The target is the L,D-TPase catalytic domain-containing protein from Methylobacterium.

Target sequence: MAALPIEPLPAPPAPRLTPAPPVALPALRRGKVVGYPGAQGAGTIVVDTAARLLYLVRGDGTAVRYRVAVGRPGTTWKGVQTVTAKQEWPQWTPTPEMRRSRPGLPRTVAGGPRNPLGARALYLGSTLYRIHGTTDPDSIGRAASAGCFRMLNEDVIELYRFVPVGTKVEVI

Starting minibinder sequence: DDEADARFSYLAQQLFKALKNGASEKRLENIINAIKEFAKKNPKLYKKYKKDFESLIEEVKAAR

Modelled complex:
């Protein structure tokens, strides 16, 4: 018999990989679905500090957009963090410096209507930075606080539902 | 319950607005009545923050 054609064994099939589905938005009431041309992956939060907008990227060319208060110019961090913890009606612990400047301030402020973090907090990395609610809705859309991102309570309540721990947060 | 938390947040913000800006007797009564309706629909959440609501209402009354 002359040489048979040697056909190599087929490679084992690669595991079937399906693309991640777009982020589901059950009962969306607050955020606005907008076109999103950025390259961030589905489920990423993008904070546009110049525009004072927050986007939850869906992965289908759209994002859910919210208004946000950002830090004053020169105090806003930029970069990438991860949501490392989430709290409903978060407790707030003033820094020792805050307590010295305001002697009546308690060591801990319980969650509730008086707490400046409002209804929800998303904690970013090992930093003190947060995406959180507010007791003052008139501050939203203005550059008002150092290092943290404030949202209307209704908006952050909705965002919180869509955002698991491990979510990437990019601040630009 | 996100809807209950949103309603609670809204009512608390109405009291803070009233404290900051002042409120007519009619507006304050409307806020108090809305808190009563909230308490009927959400008794556990209301019970947790009842003292805070009562304190805020008294502050608004004192600021009038």

All structures and binding outcomes described here were predicted by computation, and none was measured in an experiment.

## Variant 1: L56V

The edit L56V, in the binder's third helix, ranked worse than the starting design, which remained the parent. L56 had rested against the target's P113 and R114, whereas valine only grazed R114. The shorter side chain probably could not reach far enough toward this loop.

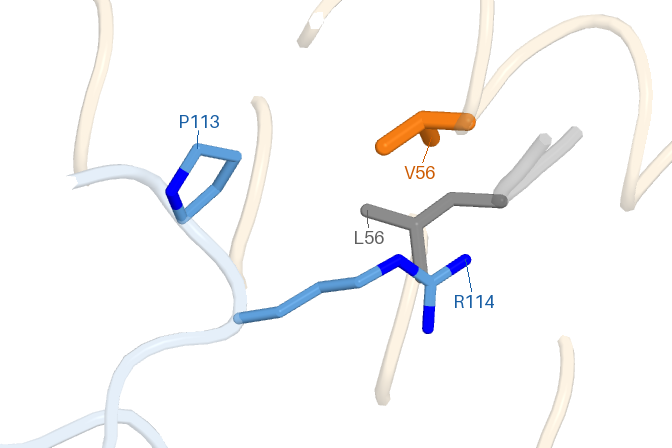
L56V beside target P113 and R114, with the old side chain in gray, the new one in orange and target residues in blue. The close-ups each come from a single predicted structure, whose polar contacts are dashed; only those that persist from model to model count as bonds in the text.

## Variant 2: D5N and Y49H

Pairing D5N in helix 1 with Y49H in helix 3 made the modelled interaction much weaker. D5, though close to the target's acidic E88, had formed a salt bridge with target R120 and both packed against and hydrogen-bonded to W89. Y49 had lain against target G111 and G112. The variant could not be placed reliably, so the lost charge and the smaller ring both remained possible causes.

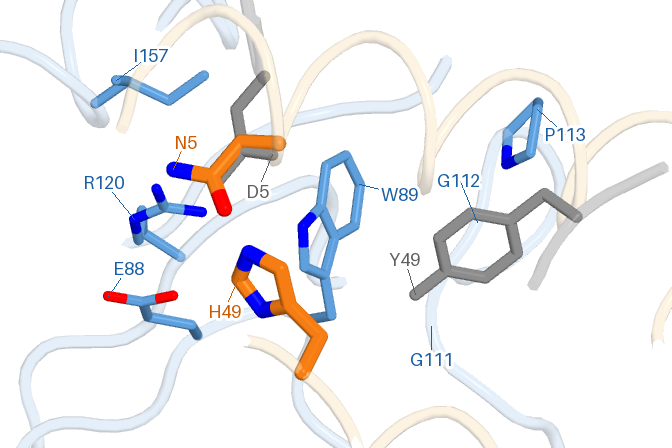
D5N and Y49H, with target residues including E88, W89, G111, G112 and R120.

## Variant 3: D2Q

D2Q, near the start of helix 1, was predicted to impair binding. The aspartate had formed salt bridges with the target's R120 and R161 and leaned on I157. Glutamine kept only R161, through packing and a hydrogen bond. A neutral amide was probably a poorer partner for these arginines than a carboxylate.

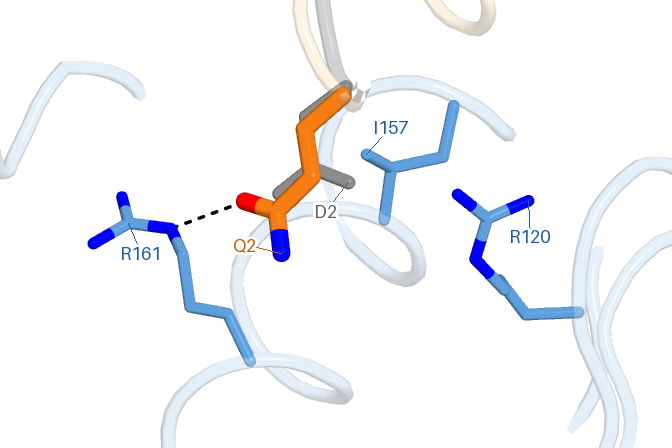
D2Q with target R120, I157 and R161.

## Variant 4: F8W and Q13H

With F8W and Q13H, both in helix 1, the design ranked worse. F8 had packed against the target's W89 and P113, and Q13 against its P137. Tryptophan may have been too bulky, but there was no dependable pose to inspect, and the two edits could not be separated.

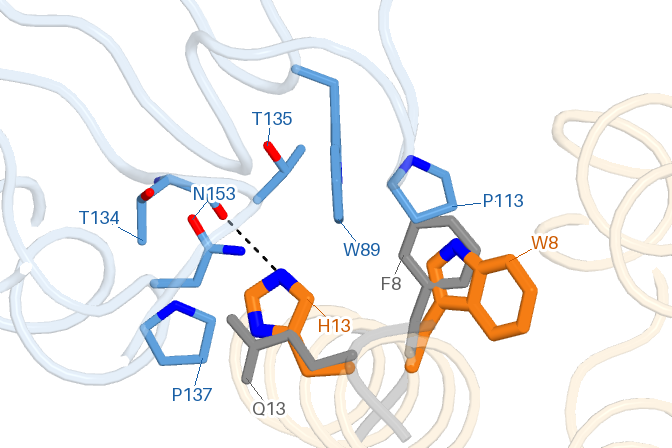
F8W and Q13H, with target residues including W89, P113 and P137.

## Variant 5: D2E

The D2E variant was expected to be a much weaker binder. It kept the charge that had paired with target R120 and R161, yet its placement became uncertain. Glutamate and glutamine are both one carbon longer than aspartate, so the two edits at position 2 together suggested that the site needed a short side chain, and that charge alone was insufficient.

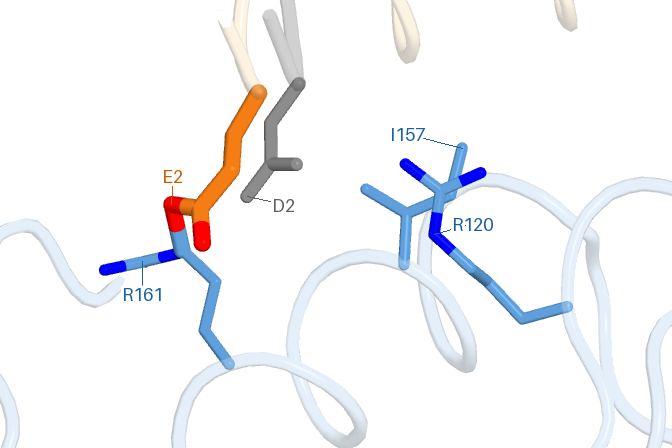
D2E with target R120, I157 and R161.

## Variant 6: F8H and K20S

Together, F8H and K20S in helix 1 were predicted to impair binding severely. F8 had offered a nonpolar surface to target W89 and P113, while K20 had only brushed target D136 and D138. A polar histidine plausibly suited that nonpolar patch poorly, although no trustworthy pose emerged and K20S may have contributed.

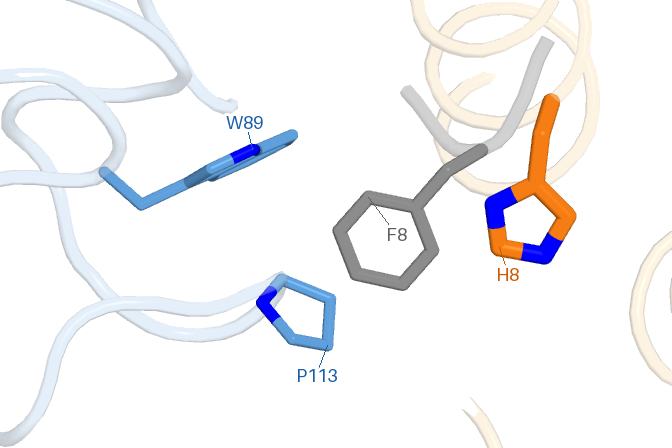
F8H beside target W89 and P113, with the variant laid onto the parent's pose.

## Variant 7: F16M

F16M, in helix 1, strengthened the modelled interaction, and this variant became the parent. Phenylalanine had packed against the target's P113 and R114, which methionine touched only lightly. A flexible side chain may have been easier to accommodate than a rigid ring, but the contacts did not explain the gain.

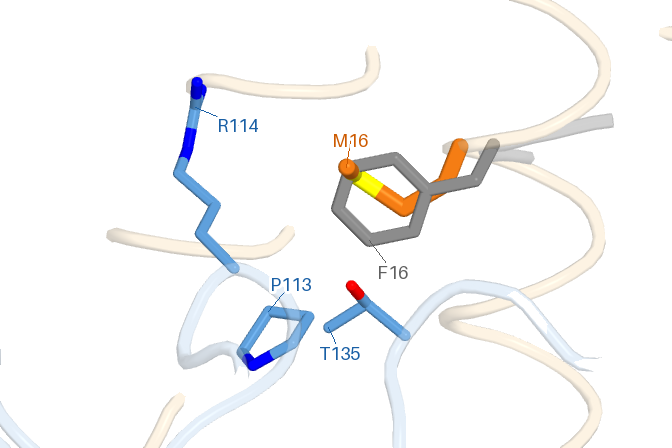
F16M with target P113, R114 and T135.

## Variant 8: F8L and M16K

The combination of F8L and M16K ranked far worse than the new parent and was dropped. The binder took a different pose. Where F8 had met target W89, G112 and P113, L8 met target M98, and K16 found no lasting partner. Lysine may have been repelled by the target's R114, which M16 had skimmed, but neither edit was tested alone.

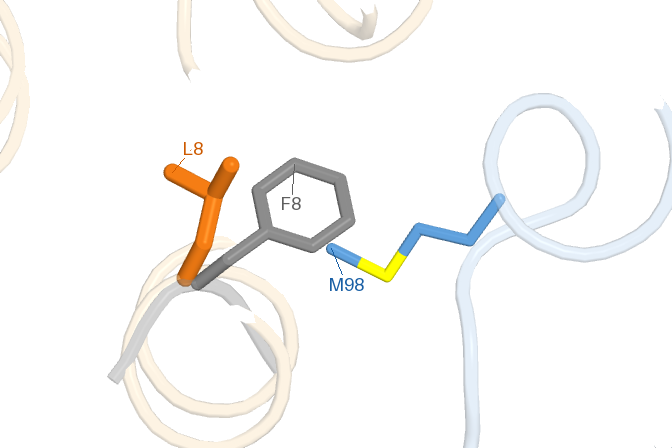
F8L beside target M98, with the parent laid onto the variant's pose.

## Variant 9: F8L and N21Y

The combination of F8L and N21Y, both in helix 1, was predicted to improve binding greatly, and both edits joined F16M in the parent. L8 packed against target W89 and P113, and Y21 just reached target D138, where N21 had made no lasting contact. Elsewhere, binder M16 gained packing against target T135, binder Y49 against P113, and binder D52 against R114.

The smaller leucine may have let both helices settle more snugly, but the credit belonged to the pair. Leucine was evidently acceptable at position 8 in this setting, which made M16K the likelier problem in variant 8.

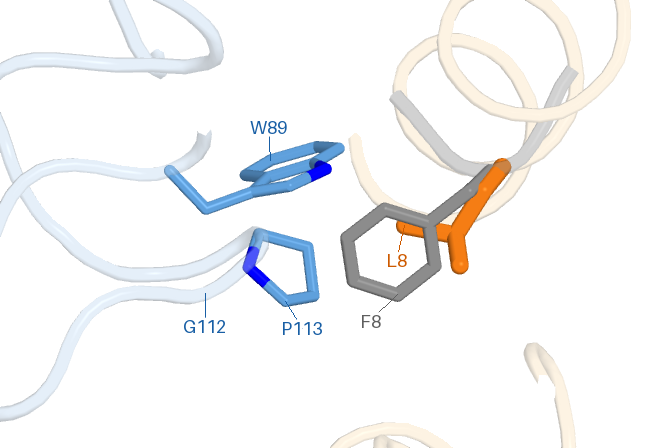
F8L with target W89, G112 and P113.

## Variant 10: S9H and K20R

After the helix 1 edits S9H and K20R, the modelled interaction became far weaker. R20 preserved the salt bridge that K20 made with target D136 in this parent. H9 spread across target W89, G118, A119 and N153 but lacked serine's hydrogen bond to N153. Binder L8, M16 and D52 also lost their packing against target P113, T135 and R114, respectively. The larger histidine may have wedged the surfaces apart, though its effect was not isolated.

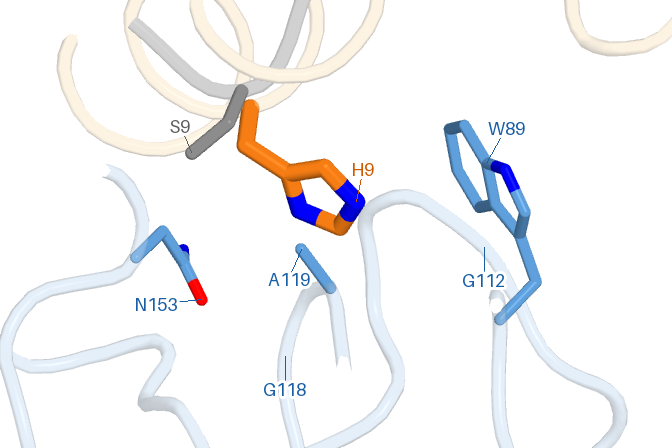
S9H with target W89, G112, G118, A119 and N153.

## Variant 11: Q13R

Q13R ranked far worse than the parent. Arginine still lay against target P137 and added a salt bridge to E154, but glutamine's hydrogen bond to the backbone of target T134 disappeared. Binder M16 gained packing against target R114 and binder Y21 a hydrogen bond to D138, while binder A12 lost its packing against P113. The new contacts apparently did not make up for the close fit that glutamine had allowed.

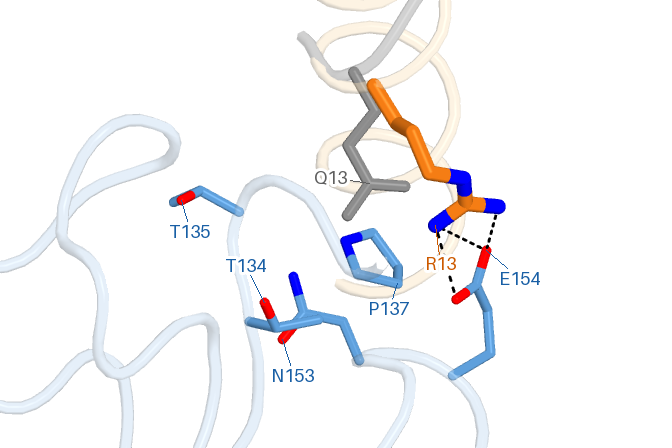
Q13R, with target residues including T134, P137 and E154.

## Variant 12: Y49L and E59W

A design carrying Y49L and E59W, both in helix 3, was expected to be a far weaker binder. Y49 had covered target G112 and P113, and E59 had formed a salt bridge with target R114. No reliable pose was obtained. Losing the flat ring, losing the charge or adding tryptophan's bulk could each have loosened the hold on this loop.

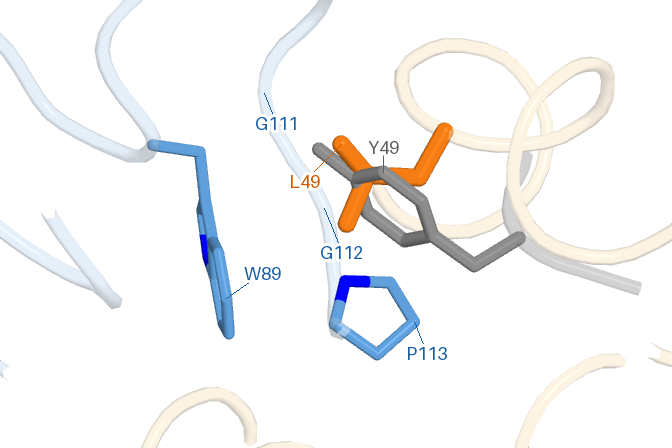
Y49L with target W89, G111, G112 and P113.

## Variant 13: D5R and L8V

D5R with L8V sharply weakened the modelled interaction, leaving the binder's position unresolved. Arginine put a positive charge where D5 had paired with the target's R120, which would probably repel it. Valine also had less reach than L8 toward target W89 and P113. Either edit, or both, could have been responsible.

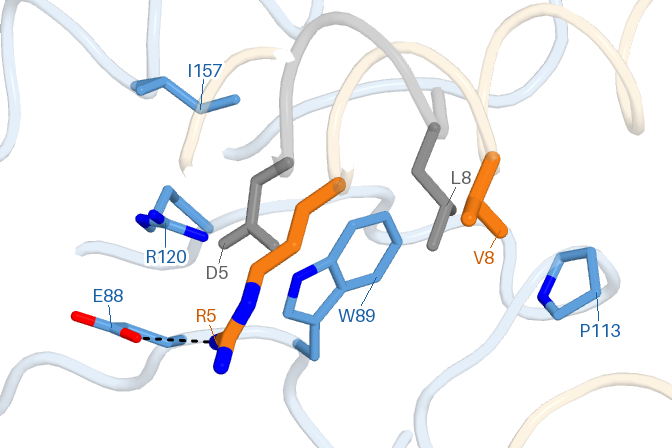
D5R and L8V, with target residues including E88, W89, P113 and R120.

## Variant 14: A12G

The helix 1 edit A12G was predicted to impair binding. Alanine's methyl group had sat against target P113, which glycine scarcely touched. Packing also lapsed between binder M16 and target T135, and between binder D52 and target R114. The methyl group probably helped seat the binder, and glycine may also have made the helix less stable.

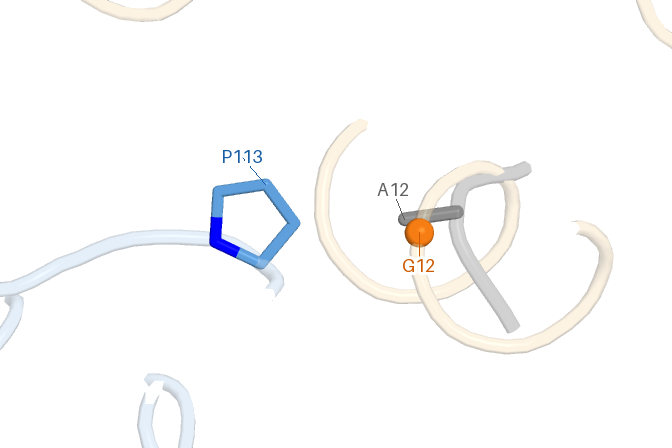
A12G beside target P113.

## Variant 15: E59Q

With E59Q, the design ranked worse. The salt bridge to target R114 gave way to a faint contact. Binder S55 also lost its hydrogen bond to that arginine, and binder D52 its packing against target P113. Because glutamine is nearly the same size as glutamate, the result pointed to the charge, which may have held R114 in place for the rest of helix 3.

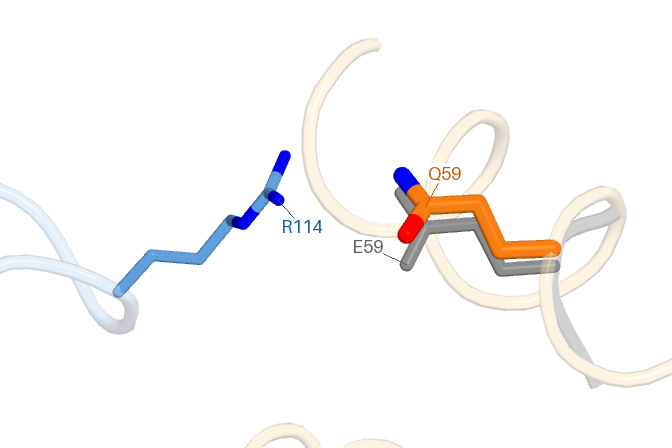
E59Q beside target R114.

## Variant 16: D5Y and S55E

D5Y and S55E together gave what was expected to be a much weaker binder, and the parent was retained. Tyrosine could not reproduce D5's salt bridge with target R120. Glutamate might have attracted target R114, but it was much longer than the serine that had hydrogen-bonded there. The variant had no well-defined pose, and each edit's share remained unknown.

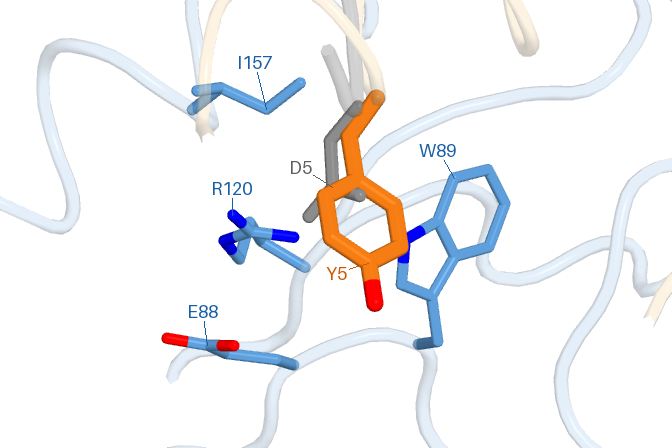
D5Y with target E88, W89, R120 and I157.

## The final design and the target's preferences

The best design was variant 9, which carried F8L, F16M and N21Y. It ranked far better than the starting design, and its interface was predicted with confidence.

Final sequence: DDEADARLSYLAQQLMKALKYGASEKRLENIINAIKEFAKKNPKLYKKYKKDFESLIEEVKAAR

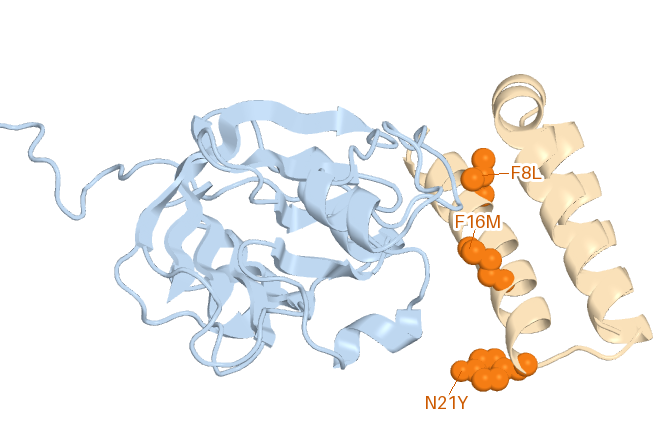
The whole final complex, with the target in pale blue, the binder in pale orange and the side chains changed by F8L, F16M and N21Y as orange spheres.

The predictions favored acidic binder residues opposite the target's arginines. In helix 1, D2 paired with target R120 and R161, and D5 with R120. In helix 3, E59 paired with target R114, which binder D52, S55 and L56 also contacted. Around the target's W89, G112 and P113, the best design offered nonpolar surface from L8, A12 and the ring of Y49. Methionine was preferred to phenylalanine at binder position 16, while L8 and Y21 were supported only as a pair. Neutral polar side chains suited binder positions 9 and 13, where serine hydrogen-bonded to target N153 and glutamine to the backbone of target T134.

The predictions disfavored lengthening binder D2, neutralizing E59, trimming A12 or L56, and placing arginine at position 13. Evidence from paired edits also argued, less firmly, against replacing D5 or Y49, enlarging S9, or putting lysine at position 16 or histidine, tryptophan or valine at position 8. Overall, they favored side chains matched to this target in length as well as charge, and an added contact did not pay when it came at the cost of the existing fit.